# Substitutions in an antibody Fv against a Clostridium DUF3791 protein

The binder covers a largely helical surface of a DUF3791 domain-containing protein from Clostridium, including a short connecting loop and the C-terminal tail. The binder is an antibody Fv of 232 residues. All structures and changes in binding described here are computed, not measured.

Target sequence: MCIEDNIIQLQVIMSSYLITRWRITPKTFIEKDEKYNILRYIRLCYEPFHLTGEEGIAEDIEEFIRERGGDI

Starting design: VH: QVQLVQSGAEVKKPGSSVKVSCKASGGTFIDGYVSWVRQAPGQGLEWMGGIILFSGTPNYAQKFQGRVTITADESTSTAYMELSSLRSEDTAVYYCARWYFDDTDQMKEVWGKGTTVTVSS VL: QSVLTQPPSVSAAPGQKVTISCSGSSSNIGFTGVSWYQQLPGTAPKLLIYDNDYRPSGIPDRFSGSKSGTSATLGITGLQTGDEADYYCGTIDVRRGFSEVFGGGTKLTVL

Heavy- and light-chain residues carry the prefixes H: and L:, and target residues have none. Numbering is sequential along each chain and follows no antibody scheme. Each step modifies the best design so far and is compared with it.

## Step 1: H:F54I and L:E100Q

Predicted binding after H:F54I and L:E100Q is about the same, and neither is kept. In CDR-L3, L:E100 forms a salt bridge with R23, whereas neutral glutamine only grazes it. H:54, in CDR-H2, has no lasting contact in either form. New contacts from L:I92 to W22 and from L:F98 to I65 may offset the lost charge pair.

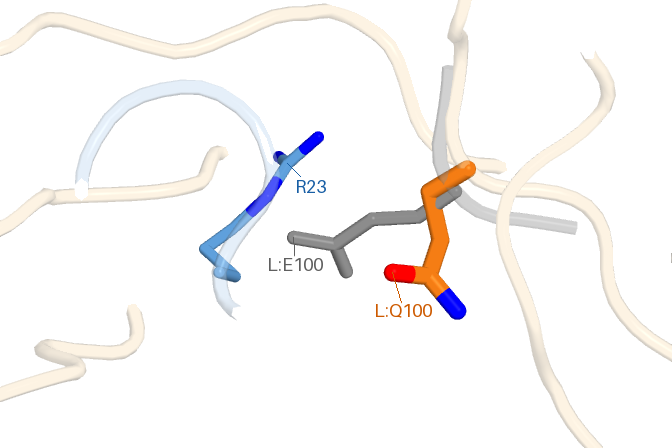
L:E100Q beside R23, with the old side chain in gray, the new one in orange and target residues in blue. Dashes in these pictures mark polar contacts in a single prediction; the description keeps to bonds found in a majority of the models.

## Step 2: L:Y54E and L:R95V

Under L:Y54E and L:R95V, the computed affinity hardly moves, and both are dropped. Glutamate in CDR-L2 turns a marginal contact with K27 into a salt bridge. In CDR-L3, arginine and valine each only brush the target's tail. The new charge pair brings no net gain, perhaps because water competes for it.

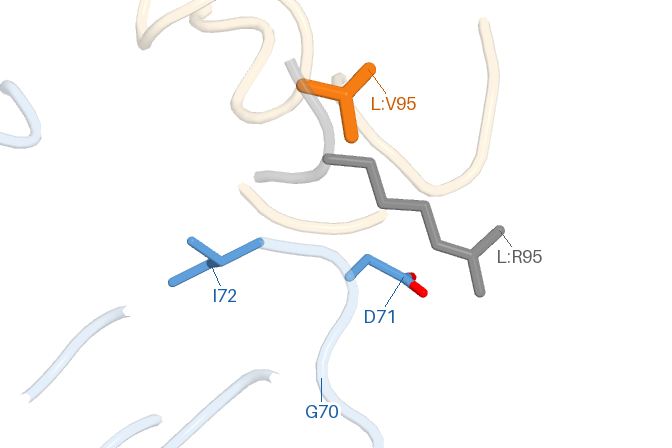
L:R95V with target residues G70, D71 and I72.

## Step 3: L:F31T and L:Y54F

The form carrying L:F31T and L:Y54F is predicted to grip the target far less tightly and is discarded. In CDR-L1, L:F31 rests against K32, Y36 and I65, and its backbone hydrogen-bonds to K32. L:Y54 merely skims K27. The variant cannot be placed reliably, but replacing the well-engaged ring with small, polar threonine is the likelier cause.

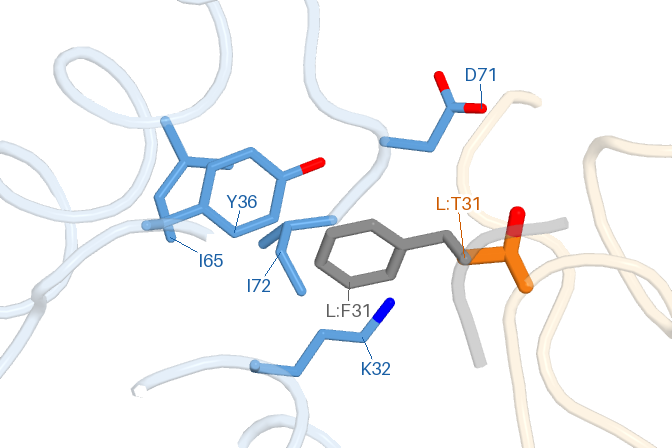
L:F31T with K32, Y36, I65, D71 and I72.

## Step 4: H:Y33Q, H:W99E, L:Y50N and L:R95F

The variant with H:Y33Q, H:W99E, L:Y50N and L:R95F is expected to bind worse and is not retained. Beforehand, H:Y33 (CDR-H1) hydrogen-bonds to R23, H:W99 (CDR-H3) covers I19, T20, R23 and I24, and framework residue L:Y50 meets T25. L:R95 is peripheral. Exchanging these aromatics for polar side chains plausibly strips away packing, although the new arrangement is too uncertain to assign blame.

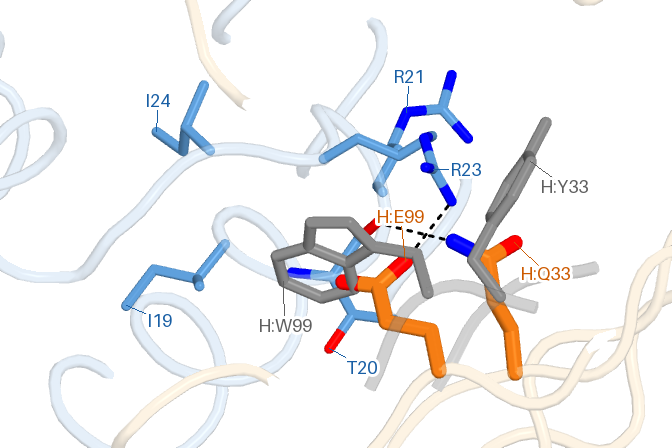
H:W99E and H:Y33Q with I19, T20, R21, R23 and I24.

## Step 5: H:W99Y and L:D51N

Together, H:W99Y and L:D51N hurt predicted binding, so the starting design stays. Tyrosine hydrogen-bonds to R23 but gives up tryptophan's contacts with I19, T20 and I24. In CDR-L2, L:N51 preserves the aspartate's hydrogen bonds to T25 and T28 and adds a backbone bond with R23. The binder also shifts, parting H:Y33 from R23 and H:I52 from R21, which may outweigh the new bonds.

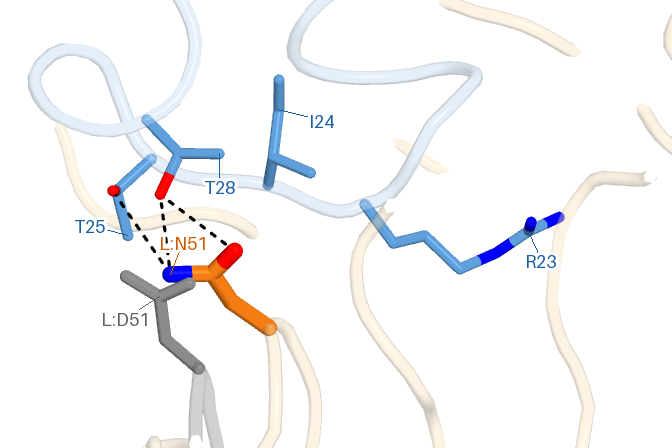
L:D51N with R23, I24, T25 and T28.

## Step 6: L:F31L and L:F98L

With L:F31L and L:F98L, the binder is likely looser in the model, and both are set aside. L:F31 originally contacts K32, Y36 and I65, while L:F98 in CDR-L3 lies against W22 and E62. No dependable complex emerges. Leucine is still hydrophobic, so ring size or flatness may matter at one or both sites.

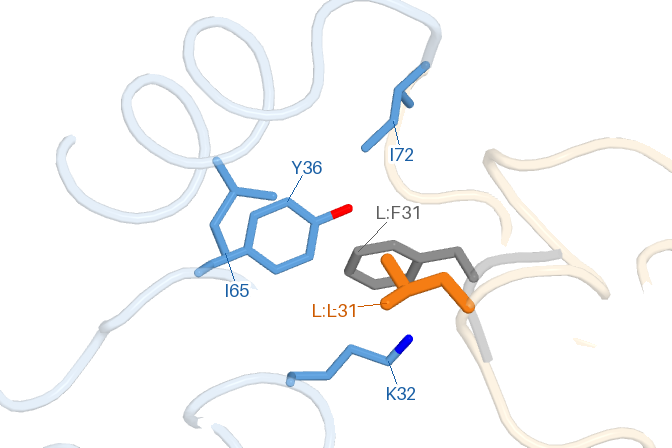
L:F31L, laid onto the earlier design's pose, with K32, Y36, I65 and I72.

## Step 7: L:V94I and L:R95S

Predicted binding after L:V94I and L:R95S is much stronger, and this becomes the best design so far. In CDR-L3, L:V94 touches I72, whereas isoleucine lies against E62 and its backbone hydrogen-bonds to R66. L:S95 sits lightly beside R66, where arginine could be repelled.

Elsewhere, L:F31 and L:T32 take over W22 from L:F98, and H:F54 reaches E54. H:Y33 loses its hydrogen bond to R23, and H:W99 leaves I24. Better seating of the light chain may explain the gain, but neither substitution is isolated.

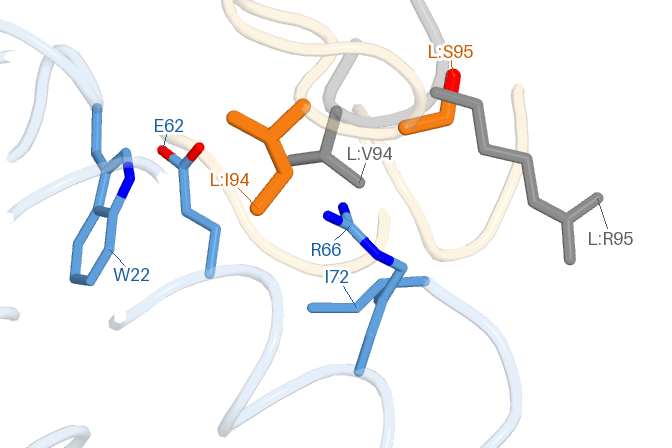
L:V94I and L:R95S with W22, E62, R66 and I72, the old binder laid onto the new pose.

## Step 8: L:S27V and L:G97D

Under L:S27V and L:G97D, the computed affinity falls sharply, and neither is carried forward. In CDR-L1, valine loses the serine's contact with I72. L:G97 in CDR-L3 lies close to R21, E59 and E62, and aspartate there forms a salt bridge with R66. The binder shifts, however, and L:F31 leaves W22. A charged side chain may fit poorly so near the glutamates.

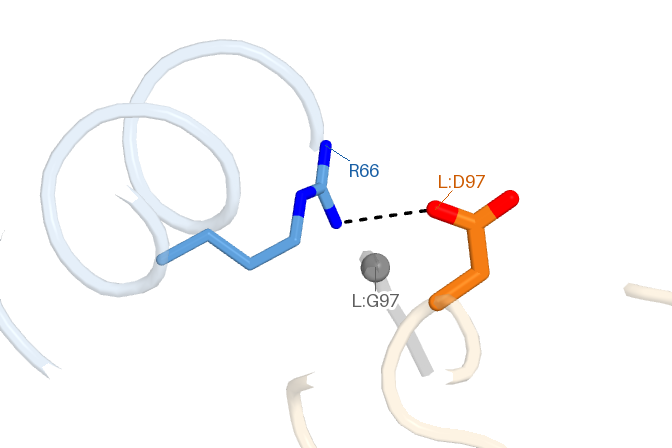
L:G97D with R66, the old binder laid onto the new pose.

## Step 9: H:F101I and L:G97M

The H:F101I and L:G97M form is modelled as gripping far less tightly and is rejected. In CDR-H3, H:F101 contacts I19, T25 and P26, while isoleucine only skims that region. L:M97 just reaches R66, and H:F54 loses E54. Both replacements of L:G97 accompany large predicted losses, suggesting a need for glycine's small size or flexibility, though neither is tested alone.

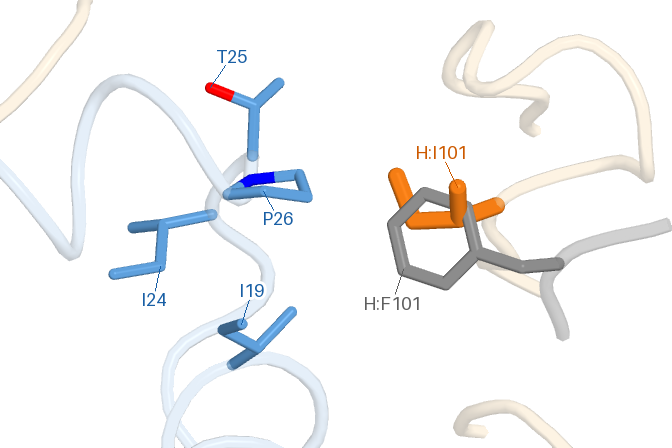
H:F101I with I19, I24, T25 and P26.

## Step 10: H:S55A and L:I92V

The variant with H:S55A and L:I92V is predicted to bind better, and both are kept. In CDR-H2, serine only brushes Y17, whereas alanine settles against it, plausibly because a methyl group suits the ring better than a hydroxyl. In CDR-L3, the smaller L:V92 maintains contact with R23. L:S26 also gains contact with I72.

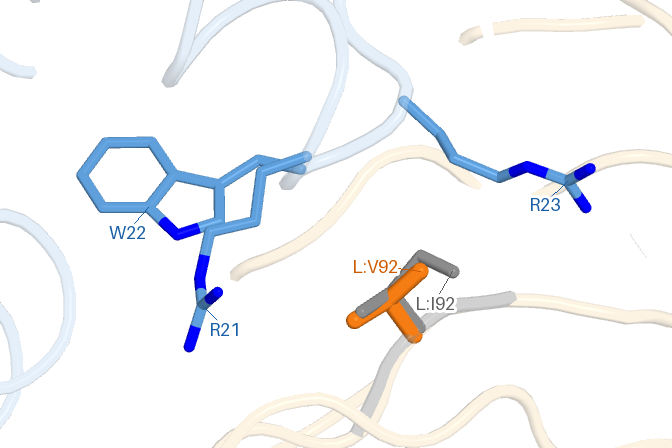
L:I92V with R21, W22 and R23.

## Step 11: H:G32L, H:W99F, H:F101L and L:N52D

In combination, H:G32L, H:W99F, H:F101L and L:N52D help predicted binding, and all are carried forward. H:L32 in CDR-H1 newly grazes T20. H:F99 retains R23 but loses T20, and H:L101 gives up I19 and P26. L:52, in CDR-L2, stays clear of the target in both forms.

These contacts do not explain the gain. The smaller CDR-H3 side chains may let L:Y50 approach, since it now lies against R23 and I24 and hydrogen-bonds to the I24 backbone. However, L:Y37 loses a hydrogen bond to R23.

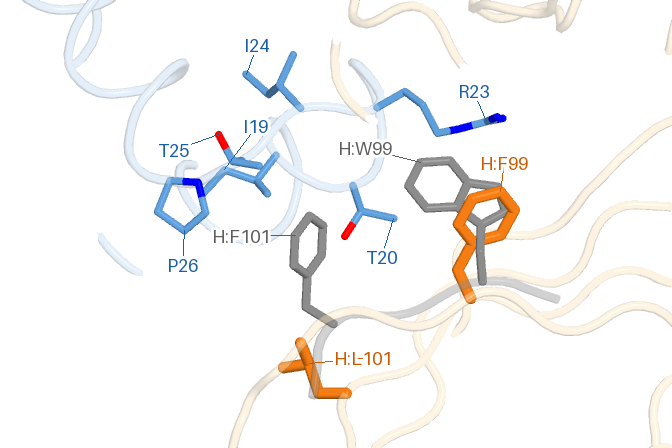
H:W99F and H:F101L with I19, T20, R23, I24, T25 and P26.

## Step 12: H:A55Q, L:D51E, L:I94D and L:F98L

With H:A55Q, L:D51E, L:I94D and L:F98L, the binder is likely far looser in the model, and none is adopted. Beforehand, H:A55 meets Y17 and E54, L:D51 hydrogen-bonds to T25 and T28, L:I94 meets E62, and L:F98 meets R21. The variant's placement is unresolved. Longer side chains could crowd the first two sites, and L:D94 could repel E62.

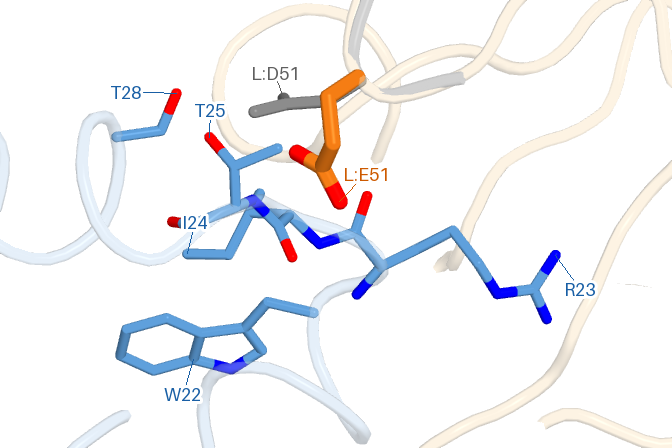
L:D51E, laid onto the earlier design's pose, with W22, R23, I24, T25 and T28.

## Step 13: H:F54L and L:S35G

Predicted binding after H:F54L and L:S35G is essentially unchanged, and neither is kept. H:F54 now lies against S16 and Y17, and leucine retains Y17 alone. Glycine in CDR-L1 removes a faint contact with R23. A ring therefore appears dispensable at H:54.

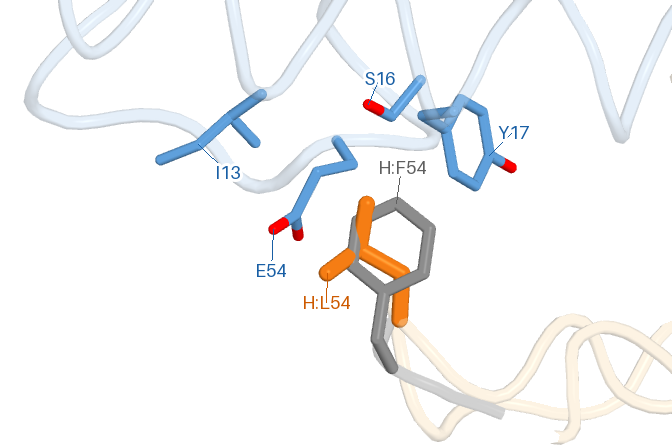
H:F54L with I13, S16, Y17 and E54.

## Step 14: H:F54Y and L:S27T

Under H:F54Y and L:S27T, the expected affinity holds roughly steady, and the best design so far stands. Tyrosine keeps Y17 and trades S16 for I13, while threonine loses the serine's contact with I72. That tail contact seems to contribute little, unless the two changes cancel.

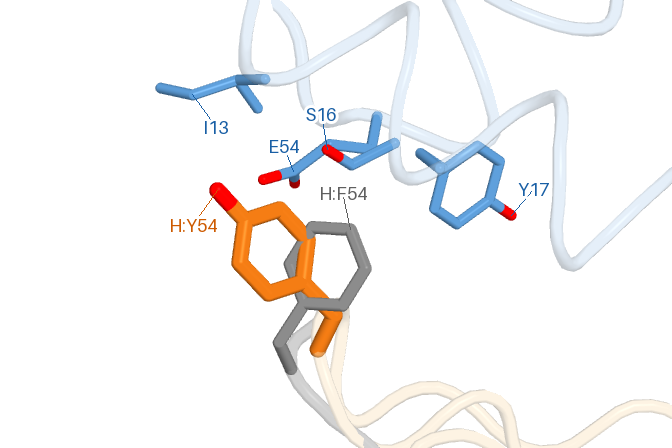
H:F54Y with I13, S16, Y17 and E54.

## Step 15: H:F54V, L:S35E, L:Y50D and L:I94R

The form with H:F54V, L:S35E, L:Y50D and L:I94R has a far weaker predicted grip and is discarded. The original residues contact Y17 (H:F54), R23 faintly (L:S35), R23 through T25 (L:Y50) and E62 (L:I94). The model gives no trustworthy arrangement. Although the new charges look complementary to R23 and E62, they may not repay the lost packing and the cost of shedding water.

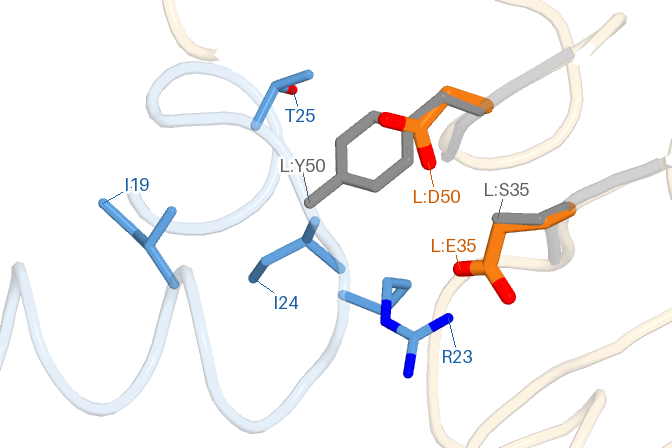
L:Y50D and L:S35E, laid onto the earlier design's pose, with I19, R23, I24 and T25.

## Step 16: H:I52E, H:F54N, L:I94K and L:S95W

The variant with H:I52E, H:F54N, L:I94K and L:S95W is computed to bind far worse and is not retained. In CDR-H2, H:I52 contacts Y17, T20 and R21, beside H:F54. L:I94 and L:S95 face E62 and R66. The new contacts are uncertain, but polar replacements probably weaken the packing around Y17, and lysine or bulky tryptophan may unseat CDR-L3.

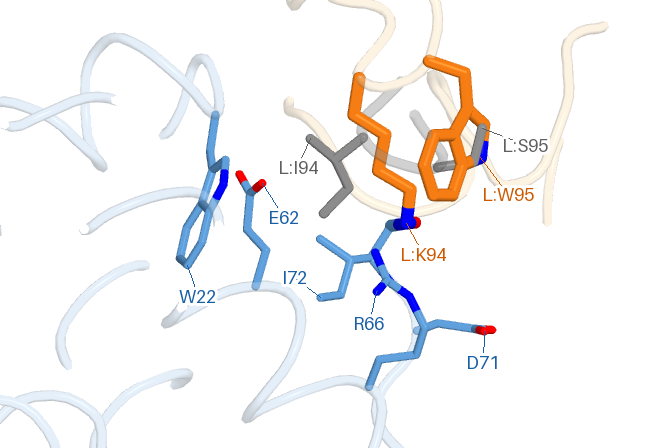
L:I94K and L:S95W with W22, E62, R66, D71 and I72.

## The final design

The best design overall comes from step 11 and carries H:G32L, H:S55A, H:W99F, H:F101L, L:N52D, L:I92V, L:V94I and L:R95S. Its interface is modelled with confidence, and its predicted binding is far stronger than that of the starting design.

Final sequence: VH: QVQLVQSGAEVKKPGSSVKVSCKASGGTFIDLYVSWVRQAPGQGLEWMGGIILFAGTPNYAQKFQGRVTITADESTSTAYMELSSLRSEDTAVYYCARFYLDDTDQMKEVWGKGTTVTVSS VL: QSVLTQPPSVSAAPGQKVTISCSGSSSNIGFTGVSWYQQLPGTAPKLLIYDDDYRPSGIPDRFSGSKSGTSATLGITGLQTGDEADYYCGTVDISRGFSEVFGGGTKLTVL

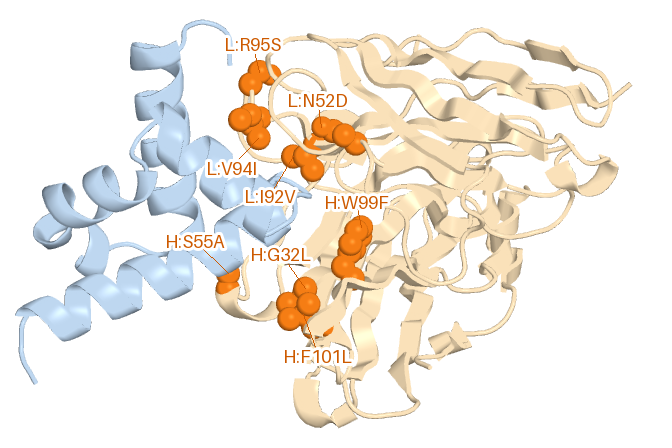
The whole final complex, with the target in pale blue, the binder in pale orange and side chains that differ from the start as orange spheres.

## What this target wants from a binder

The predictions favor close packing around W22 through T25, supported by the neighboring helices. R23 is held by aromatic H:F99 and L:Y50, compact L:V92 and acidic L:E100, although that charge appears dispensable in the starting design. The short carboxylate of L:D51 suits the hydroxyls of T25 and T28. L:F31 supplies a ring spanning W22, K32, I65 and I72, and L:F98 supplies another against R21.

Around Y17, the predictions favor hydrophobic H:I52, small H:A55, and phenylalanine, leucine or tyrosine at H:54. Near E62 and R66, they favor isoleucine at L:94 together with serine at L:95, and glycine at L:97.

The changes to avoid are removing the ring at L:31, enlarging L:G97, and putting polar or charged residues at H:52, H:99, L:50 or L:94. New salt bridges bring no net predicted gain where they appear. Because every step combines substitutions, these preferences for individual positions remain inferences.